# Nanobody substitutions against a flavin reductase like protein

The target is a flavin reductase like domain-containing protein from Alphaproteobacteria.

Target sequence: MTHPIEAGLWREAMGGFLTGVTVVTTLSGDRIAGTAVNAFSAVSQSPPLLLVCLDRSSRSLEAIRSAGFFAVNILSETHMDVVRRFSSKSAEDRFQGVAHAPATTGAPVLTGSVAWFDCRVHAIHDGGDHEIVVGRVLELGSDKAAAPLAYHRGNIWCLNSREPVPEGRA

Starting nanobody, numbered sequentially along the chain: QVQLVESGGGLVQPGRSLRLSCAASGYDFNYVYMAWYRQAPGKQRELVASILGRGGTEYADSVKGRFTISRDNGKNTVYLQMNSLKPEDTAVYYCNVGLNQYWGQGTQVTVSS

Here is the predicted structure of the unmutated complex.
């Protein structure tokens, strides 16, 4: 029998991987539902697939199963209030005052996102305490001028520089 | 308690039509994903058609142009109109409400001369 990996060591190691911040949105009936997610990845260009990992107990996951669609919204600096609301356990109206509009599936797309992906659910796979939700992308958009939020070691960061590191070193 | 009641299966000759129905109860049907799957002997269950609560549809390539999924939210019912049936459409057809959440018991469709 192997010893279980200690939760603090897991979080420390996984937190070393710099990511963007996303909010996954769907509808629960006619109301917007969603949750913050940093476990997001492209999967395939042809067909166009992505994935997000959602906690098995998530109300947003239940809403996604019922709706059959979701959007992934890559957050910009203008969404700091949205991030704060998802960090607060006492928040009642996570999307109150947050501008959004429906995409083709009906999934809400947050205004001002760095990029967004409107998806039908393609598959849902077991991922232990999470589920891996694979989406087929039907529509997408991006805003090159929007400044992204970064997630690293449990903190949200704004980028200080927008210049790419020069390639071509040998 | 969610209950799904499938009907409309049977034995038909090639080229004929069948209409499957699935009535759902015990669940709020508005804005709910609904689908038909099928499983032929010795094969894995496959998606045939799906419909989102707002009407967007998706079809397996093998049935496009022949099958039509539709819904009546007032009756909490999803339909599969199956035209120009072929022997390869022979399978047990399953109703699904909420992606992979709730399943019916299946209804047999057999296409044979």
């Amino acid at each position: 029998m192997t010893h279980p990996i200690e939760a603090g060591l897991w979080r420390e190691a996984m937190g070393g991987f710099l990511t963007g911040v996303t909010v996954v949105t769907t509808l629960s009936g006619d109301r917007i539902a969603g949750t913050a997610v940093n476990a997001f990845s492209a999967v395939s260009q042809s067909p166009p697939l992505l994935l997000v990992c959602l906690d098995r107990s998530s109300r947003s996951l239940e809403a996604i199963r019922s709706a059959g669609f979701f959007a992934v919204n890559i957050l910009s600096e203008t969404h700091m209030d949205v991030v704060r609301r998802f960090s607060s356990k006492s928040a009642e109206d996570r999307f109150q005052g947050v501008a959004h509009a429906p995409a083709t599936t009906g999934a809400p797309v947050l205004t001002g996102s760095v990029a967004w992906f409107d998806c039908r659910v393609h598959a849902i796979h077991d991922g232990g305490d999470h589920e891996i939700v694979v989406g087929r992308v039907l529509e997408l958009g991006s805003d090159k001028a929007a400044a992204p939020l970064a997630y690293h070691r449990g903190n949200i960061w704004c980028l200080n520089s927008r210049e790419p590191v020069p390639e071509g070193r040998a | 308690q969610v209950q799904l009641v499938e009907s409309g299966g049977g034995l038909v000759q090639p080229g004929r039509s069948l209409r499957l129905s699935c009535a759902a109860s015990g669940y709020d049907f508005n804005y709910v994903y609904m689908a038909w799957y099928r499983q032929a002997p010795g094969k894995q269950r496959e998606l045939v058609a799906s419909i989102l609560g707002r009407g967007g549809t998706e079809y397996a390539d093998s049935v496009k142009g022949r099958f039509t999924i539709s819904r009546d939210n007032g009756k909490n019912t999803v339909y599969l109109q199956m035209n120009s049936l072929k022997p390869e459409d022979t399978a047990v057809y399953y109703c699904n409400v909420g992606l992979n959440q709730y399943w019916g018991q299946g209804t047999q469709v057999t296409v044979s001369s």

All structures and effects on binding here are a model's predictions, not measurements.

## N30K and L52I

Q: Binder N30, in CDR1, has no steady contact, while L52, in CDR2, rests against target G68, F69, T105 and R120. Is predicted binding worse or better with N30K and L52I?

A: Much better, and this design becomes the current lead. K30 forms a salt bridge with target D30, and I52 keeps F69 and R120. Binder Y31 also gains target L27 and F69. The new charge pair plausibly helps, though this design cannot separate the two substitutions.

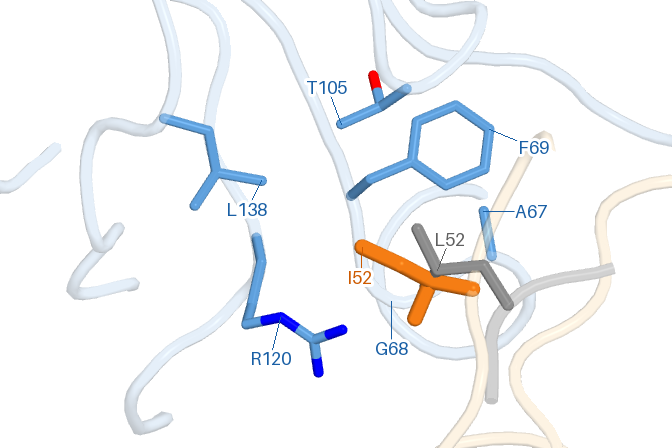
L52I near target F69, T105 and R120, with the old side chain gray, the new one orange and target residues blue. These views use one predicted model apiece and draw its polar contacts as dashes; the text follows the consensus of the predictions, so the two can differ.

## V32K

Q: Binder V32, in CDR1, only grazes target S66 and A67. Would V32K likely compromise the binder's hold?

A: Yes, the predicted hold is far weaker. K32 hydrogen-bonds to target S66, while binder G56 loses its backbone bond to target R120. These contacts hardly explain so large a drop; the long, charged side chain may disturb the loop's seating.

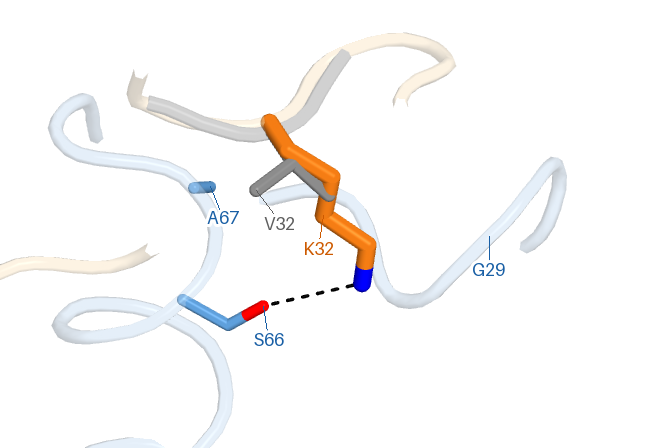
V32K beside target G29, S66 and A67.

## E58V and L99Y

Q: Binder E58, in CDR2, forms a salt bridge with target R120. L99, in CDR3, touches target R65, G68 and V121. Is the E58V and L99Y design predicted to bind more strongly?

A: No, it appears to bind far more weakly. V58 still touches R120 but cannot pair with its charge, while Y99 lies against R65, V121 and I124. The lost salt bridge is a likely cause, although neither substitution is isolated here.

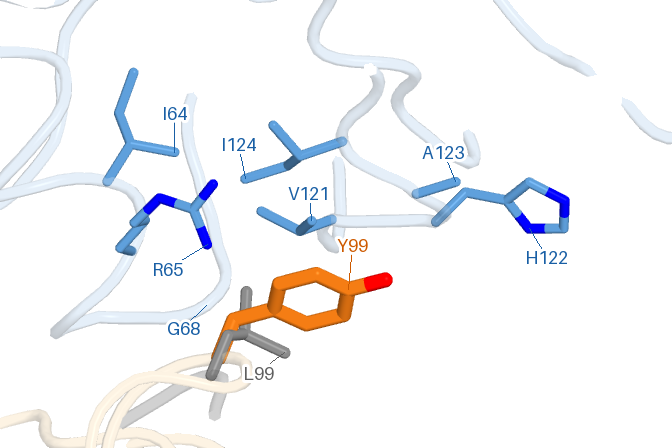
L99Y among target R65, V121 and I124.

## V32L and Y33S

Q: Next to the lightly engaged V32, binder Y33 makes backbone hydrogen bonds with target S66 and A67 and covers G68. Do V32L and Y33S reduce predicted affinity?

A: Yes, sharply, and the model cannot place the binder reliably. Serine has the same backbone groups, so lost aromatic bulk or crowding by leucine may be responsible.

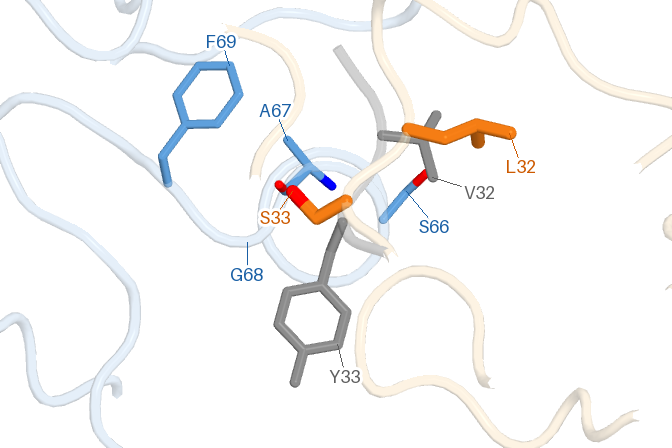
Y33S and V32L near target S66, A67 and G68, overlaid on the earlier design's pose.

## Y31D and Y33F

Q: In CDR1, binder Y31 leans on target L27 and F69, and Y33 lies along target S66 to G68. Would you keep or drop a design with Y31D and Y33F?

A: Drop it; predicted binding suffers badly, and no dependable pose emerges. Aspartate would bring a negative charge to a hydrophobic patch near target D30. That seems more disruptive than losing the Y33 hydroxyl, but either could contribute.

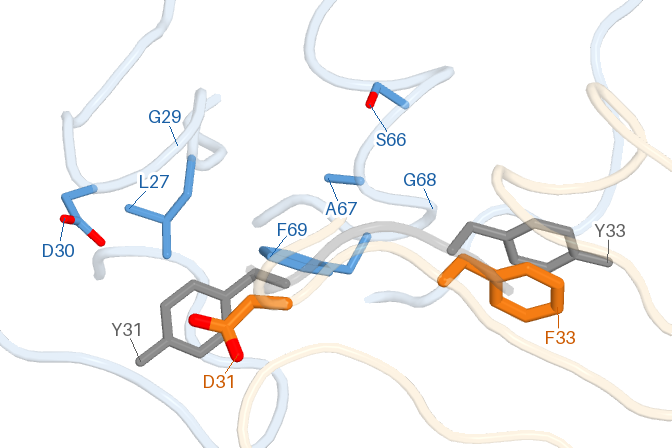
Y33F and Y31D with target L27, D30, G68 and F69.

## Y31V

Q: Binder Y31 spans target L27 and F69. True or false: with Y31V alone, the design is predicted to bind less tightly than the current lead.

A: True, and by a wide margin, with its placement left uncertain. Hydrophobicity alone seems insufficient here. Short, branched valine probably cannot reach the patch that tyrosine covers.

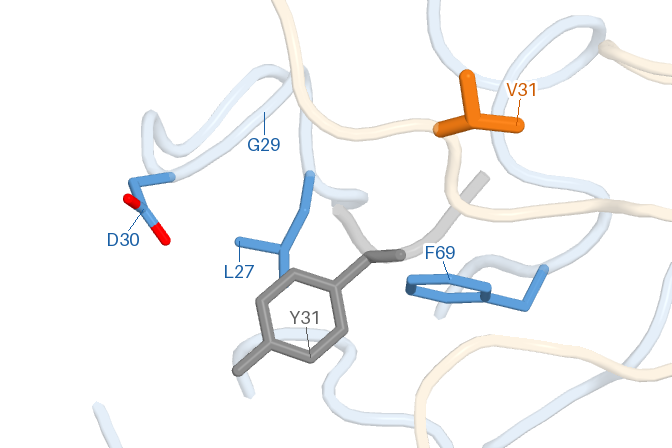
Y31V near target L27 and F69, overlaid on the earlier design's pose.

## Y33F and G53I

Q: Binder Y33 covers target G68, and G53, in CDR2, just brushes target F69 and T105. Is predicted binding worse or better with Y33F and G53I?

A: Much worse, and the model settles on no clear arrangement. Isoleucine may crowd the turn or forbid a backbone shape that glycine allows. However, both designs containing Y33F fare poorly, so the missing hydroxyl remains a suspect.

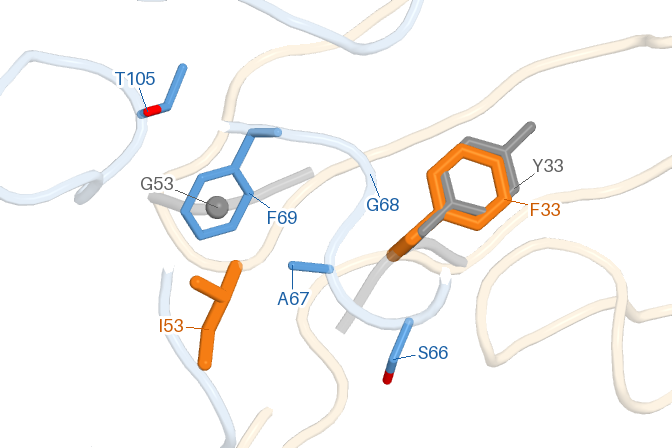
Y33F and G53I near target G68, F69 and T105, overlaid on the earlier design's pose.

## K30H and R54S

Q: Binder K30 pairs with target D30. R54, in CDR2, touches target P102 and G106 and makes a backbone bond with T105. Would K30H and R54S likely compromise the hold?

A: Yes, probably severely, and the modelled pose is unreliable. Histidine is shorter than lysine and mostly uncharged, while serine lacks arginine's reach. Either loss could matter.

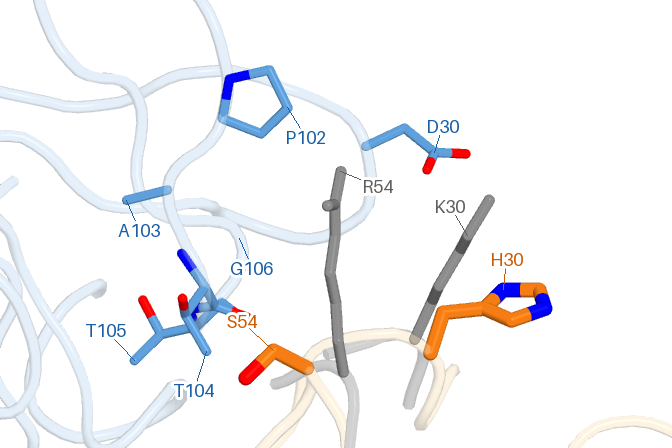
R54S and K30H near target D30, P102, T105 and G106, overlaid on the earlier design's pose.

## K30N

Q: Binder K30 supplies the salt bridge to target D30. Is the design with only K30N, restoring the starting residue, predicted to bind more strongly?

A: No, it appears to bind more weakly. N30 touches target G29, the salt bridge disappears, and binder D28 sits close to the like-charged target D30. Lysine thus seems useful both for attraction and for keeping two acids from facing each other.

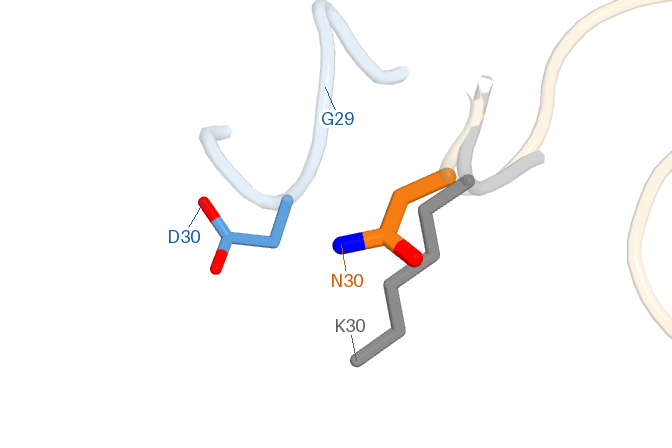
K30N beside target G29 and D30.

## Y31M and L99Y

Q: Binder Y31 contacts target L27 and F69, while L99 contacts target R65, G68 and V121. Do Y31M and L99Y reduce predicted affinity?

A: No, they raise it, and both carry forward in the current lead. M31 keeps L27 and F69, suggesting that this patch needs nonpolar reach more than a ring. Y99 spreads across R65, V121, A123 and I124. The credit cannot be divided, but tyrosine's success here makes E58V the likelier culprit in their earlier pairing.

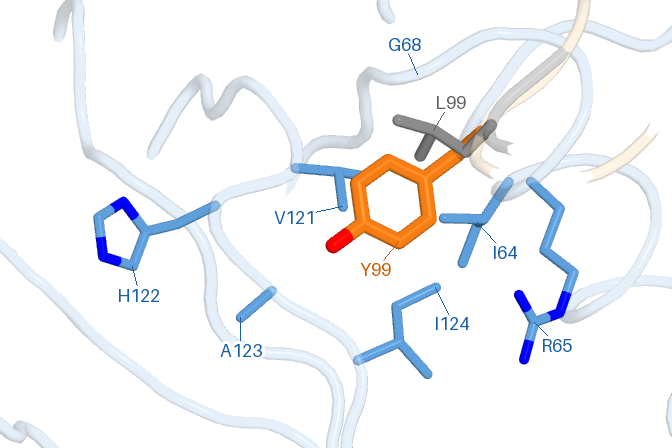
L99Y against target R65, V121, A123 and I124.

## G56L

Q: Binder G56, in CDR2, now makes only glancing contact with target R120. Would you keep or drop G56L?

A: Keep it; predicted binding improves, and the current lead now includes L56. Leucine settles against target T104 and T105, probably covering loop surface that glycine leaves bare. Binder Y99 also gains a hydrogen bond to the backbone of target H122, while binder R54 lets go of target P102 and G106.

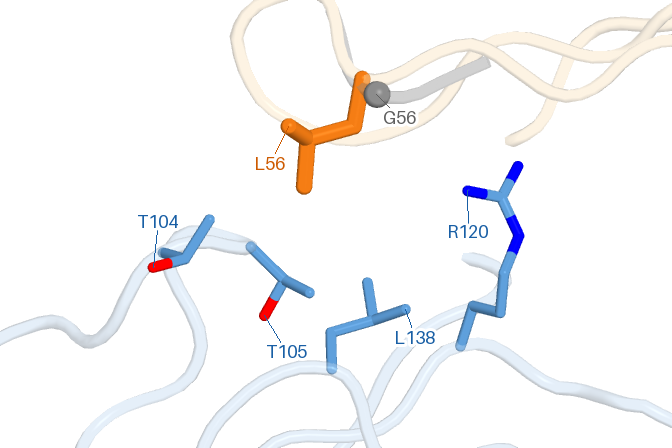
G56L beside target T104, T105 and R120.

## E58W and Q101A

Q: Binder E58 pairs with target R120, and Q101, in CDR3, rests on target R65. True or false: with E58W and Q101A, the design is predicted to bind less tightly than the current lead.

A: True, far less tightly, and no trustworthy pose is found. Tryptophan adds bulk and removes the charge facing R120, while alanine shortens the reach toward R65. Both designs lacking E58 drop steeply, which points to the salt bridge without isolating it.

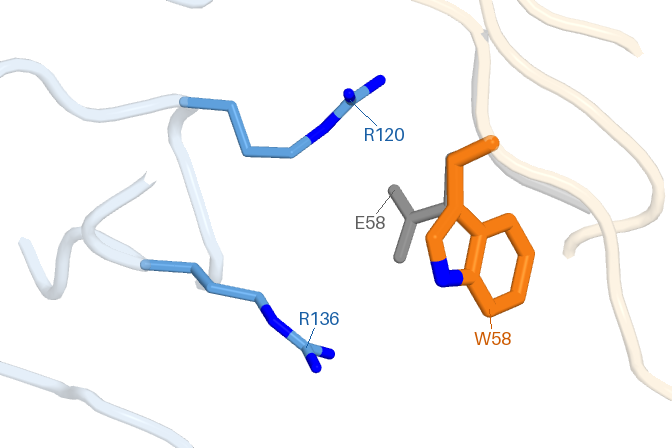
E58W near target R120 and R136, overlaid on the earlier design's pose.

## G98L

Q: Binder G98, in CDR3, skims target R65 and S66. Is predicted binding worse or better with G98L?

A: Worse. L98 does press against both residues, but binder K30 loses its salt bridge to target D30, and binder M31 leaves target L27 and F69. The added bulk may prop the binder up, trading valuable CDR1 contacts for a local gain.

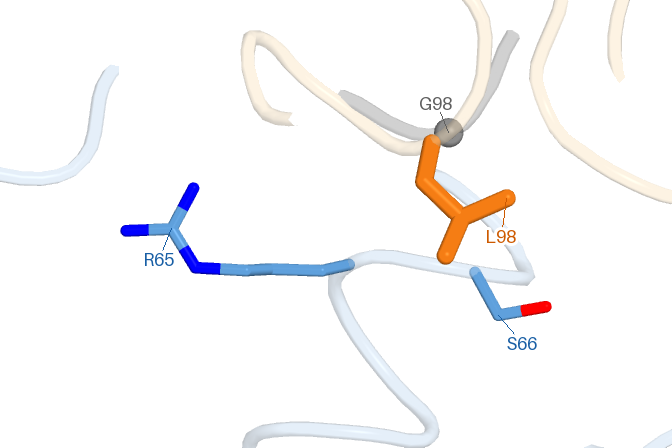
G98L beside target R65 and S66.

## Y99R

Q: Binder Y99 covers target R65, V121, A123 and I124 and hydrogen-bonds to the backbones of R65 and H122. Would Y99R likely compromise the hold?

A: Yes, the expected loss is large. R99 retains only V121 and the H122 bond, and binder S50 loses its hydrogen bond to target R120. A positive charge probably suits neither the hydrophobic patch nor neighboring R65.

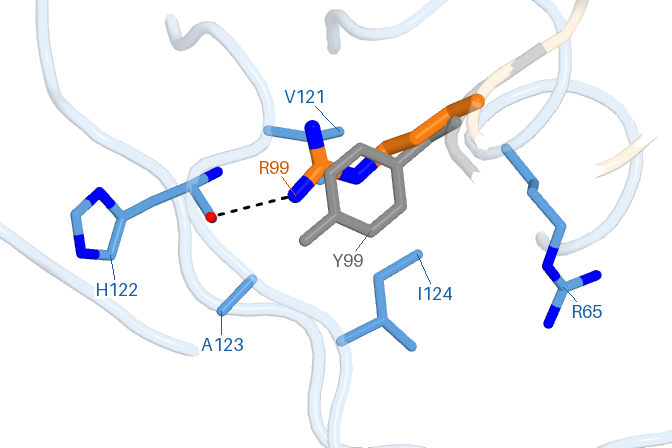
Y99R among target R65, V121, H122 and I124.

## R54N

Q: Binder R54 has no lasting target contact in the current lead. Is the R54N design predicted to bind more strongly?

A: No, it appears comparable, so R54 stays. N54 hydrogen-bonds to the backbone of target T104 and T105, but binder M31 loses target L27 and F69, and binder Y33 loses its bond to target A67. The gains and losses may cancel.

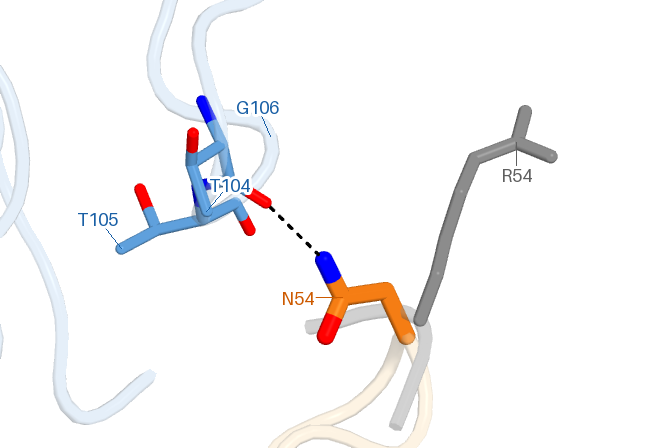
R54N beside target T104, T105 and G106.

## Y99L and Q101R

Q: Binder Y99 stretches from target R65 to I124, and Q101 also touches R65. Do Y99L and Q101R reduce predicted affinity?

A: Yes, they reduce it. R101 gains a salt bridge with target E62, but L99 misses A123, I124 and the H122 hydrogen bond. Leucine's smaller footprint may outweigh the new charge pair, or arginine may itself be unfavorable near R65.

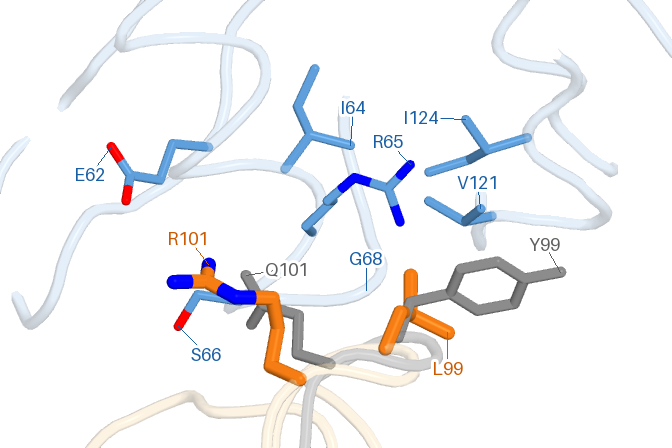
Y99L and Q101R near target E62, R65, V121 and I124.

## L56G and Q101K

Q: Binder L56 lies on target T104 and T105, and Q101 on target R65. Would you keep or drop a design with L56G and Q101K?

A: Drop it; predicted binding suffers. K101 forms a salt bridge with target E62 and a hydrogen bond with S66. However, G56 abandons both threonines, and binder Y99 loses its bond to target H122. Undoing the helpful leucine probably contributes, leaving lysine's own effect unresolved.

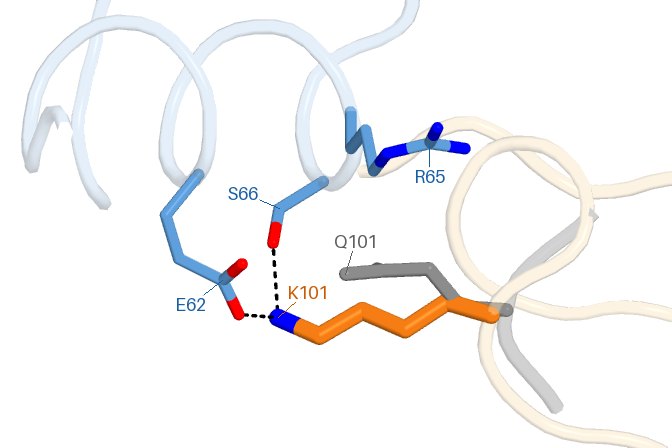
Q101K near target E62, R65 and S66.

## The best design

The best design carries N30K, Y31M, L52I, G56L and L99Y. It is predicted to bind far better than the starting nanobody, with a confidently modelled interface.

Final sequence: QVQLVESGGGLVQPGRSLRLSCAASGYDFKMVYMAWYRQAPGKQRELVASIIGRGLTEYADSVKGRFTISRDNGKNTVYLQMNSLKPEDTAVYYCNVGYNQYWGQGTQVTVSS

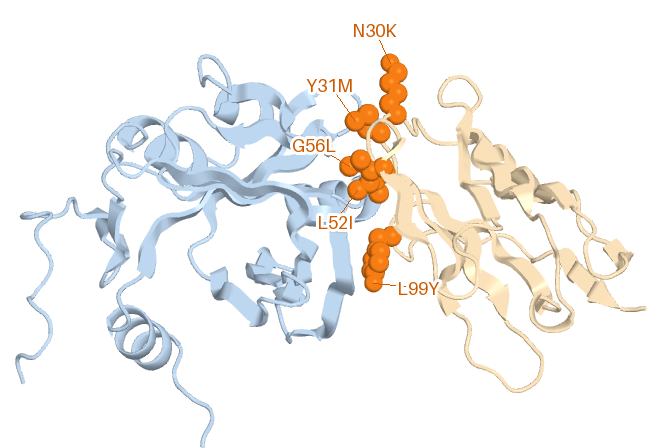
The final complex, with the target pale blue, the binder pale orange and side chains that differ from the start as orange spheres.

## What this target wants

In CDR1, the predictions favor a long positive side chain at binder position 30 for target D30, and a long nonpolar one at 31 for target L27 and F69. Binder Y33 aligns its backbone with target S66 and A67 and is best retained, although it is never changed alone.

In CDR2, they favor binder S50 and an acidic residue at 58 around target R120. Hydrophobic side chains at binder positions 52 and 56 cover target F69, T104 and T105. In CDR3, binder Y99 suits the surface from target R65 to I124, combining broad packing with hydrogen bonds.

The predictions discourage lysine at binder position 32, a short side chain at 31, bulk at 98 and positive charge at 99. Paired substitutions also suggest caution about enlarging binder G53 or replacing E58, and neither design with a positive residue at 101 improves. New contacts appear worthwhile mainly when the established ones survive.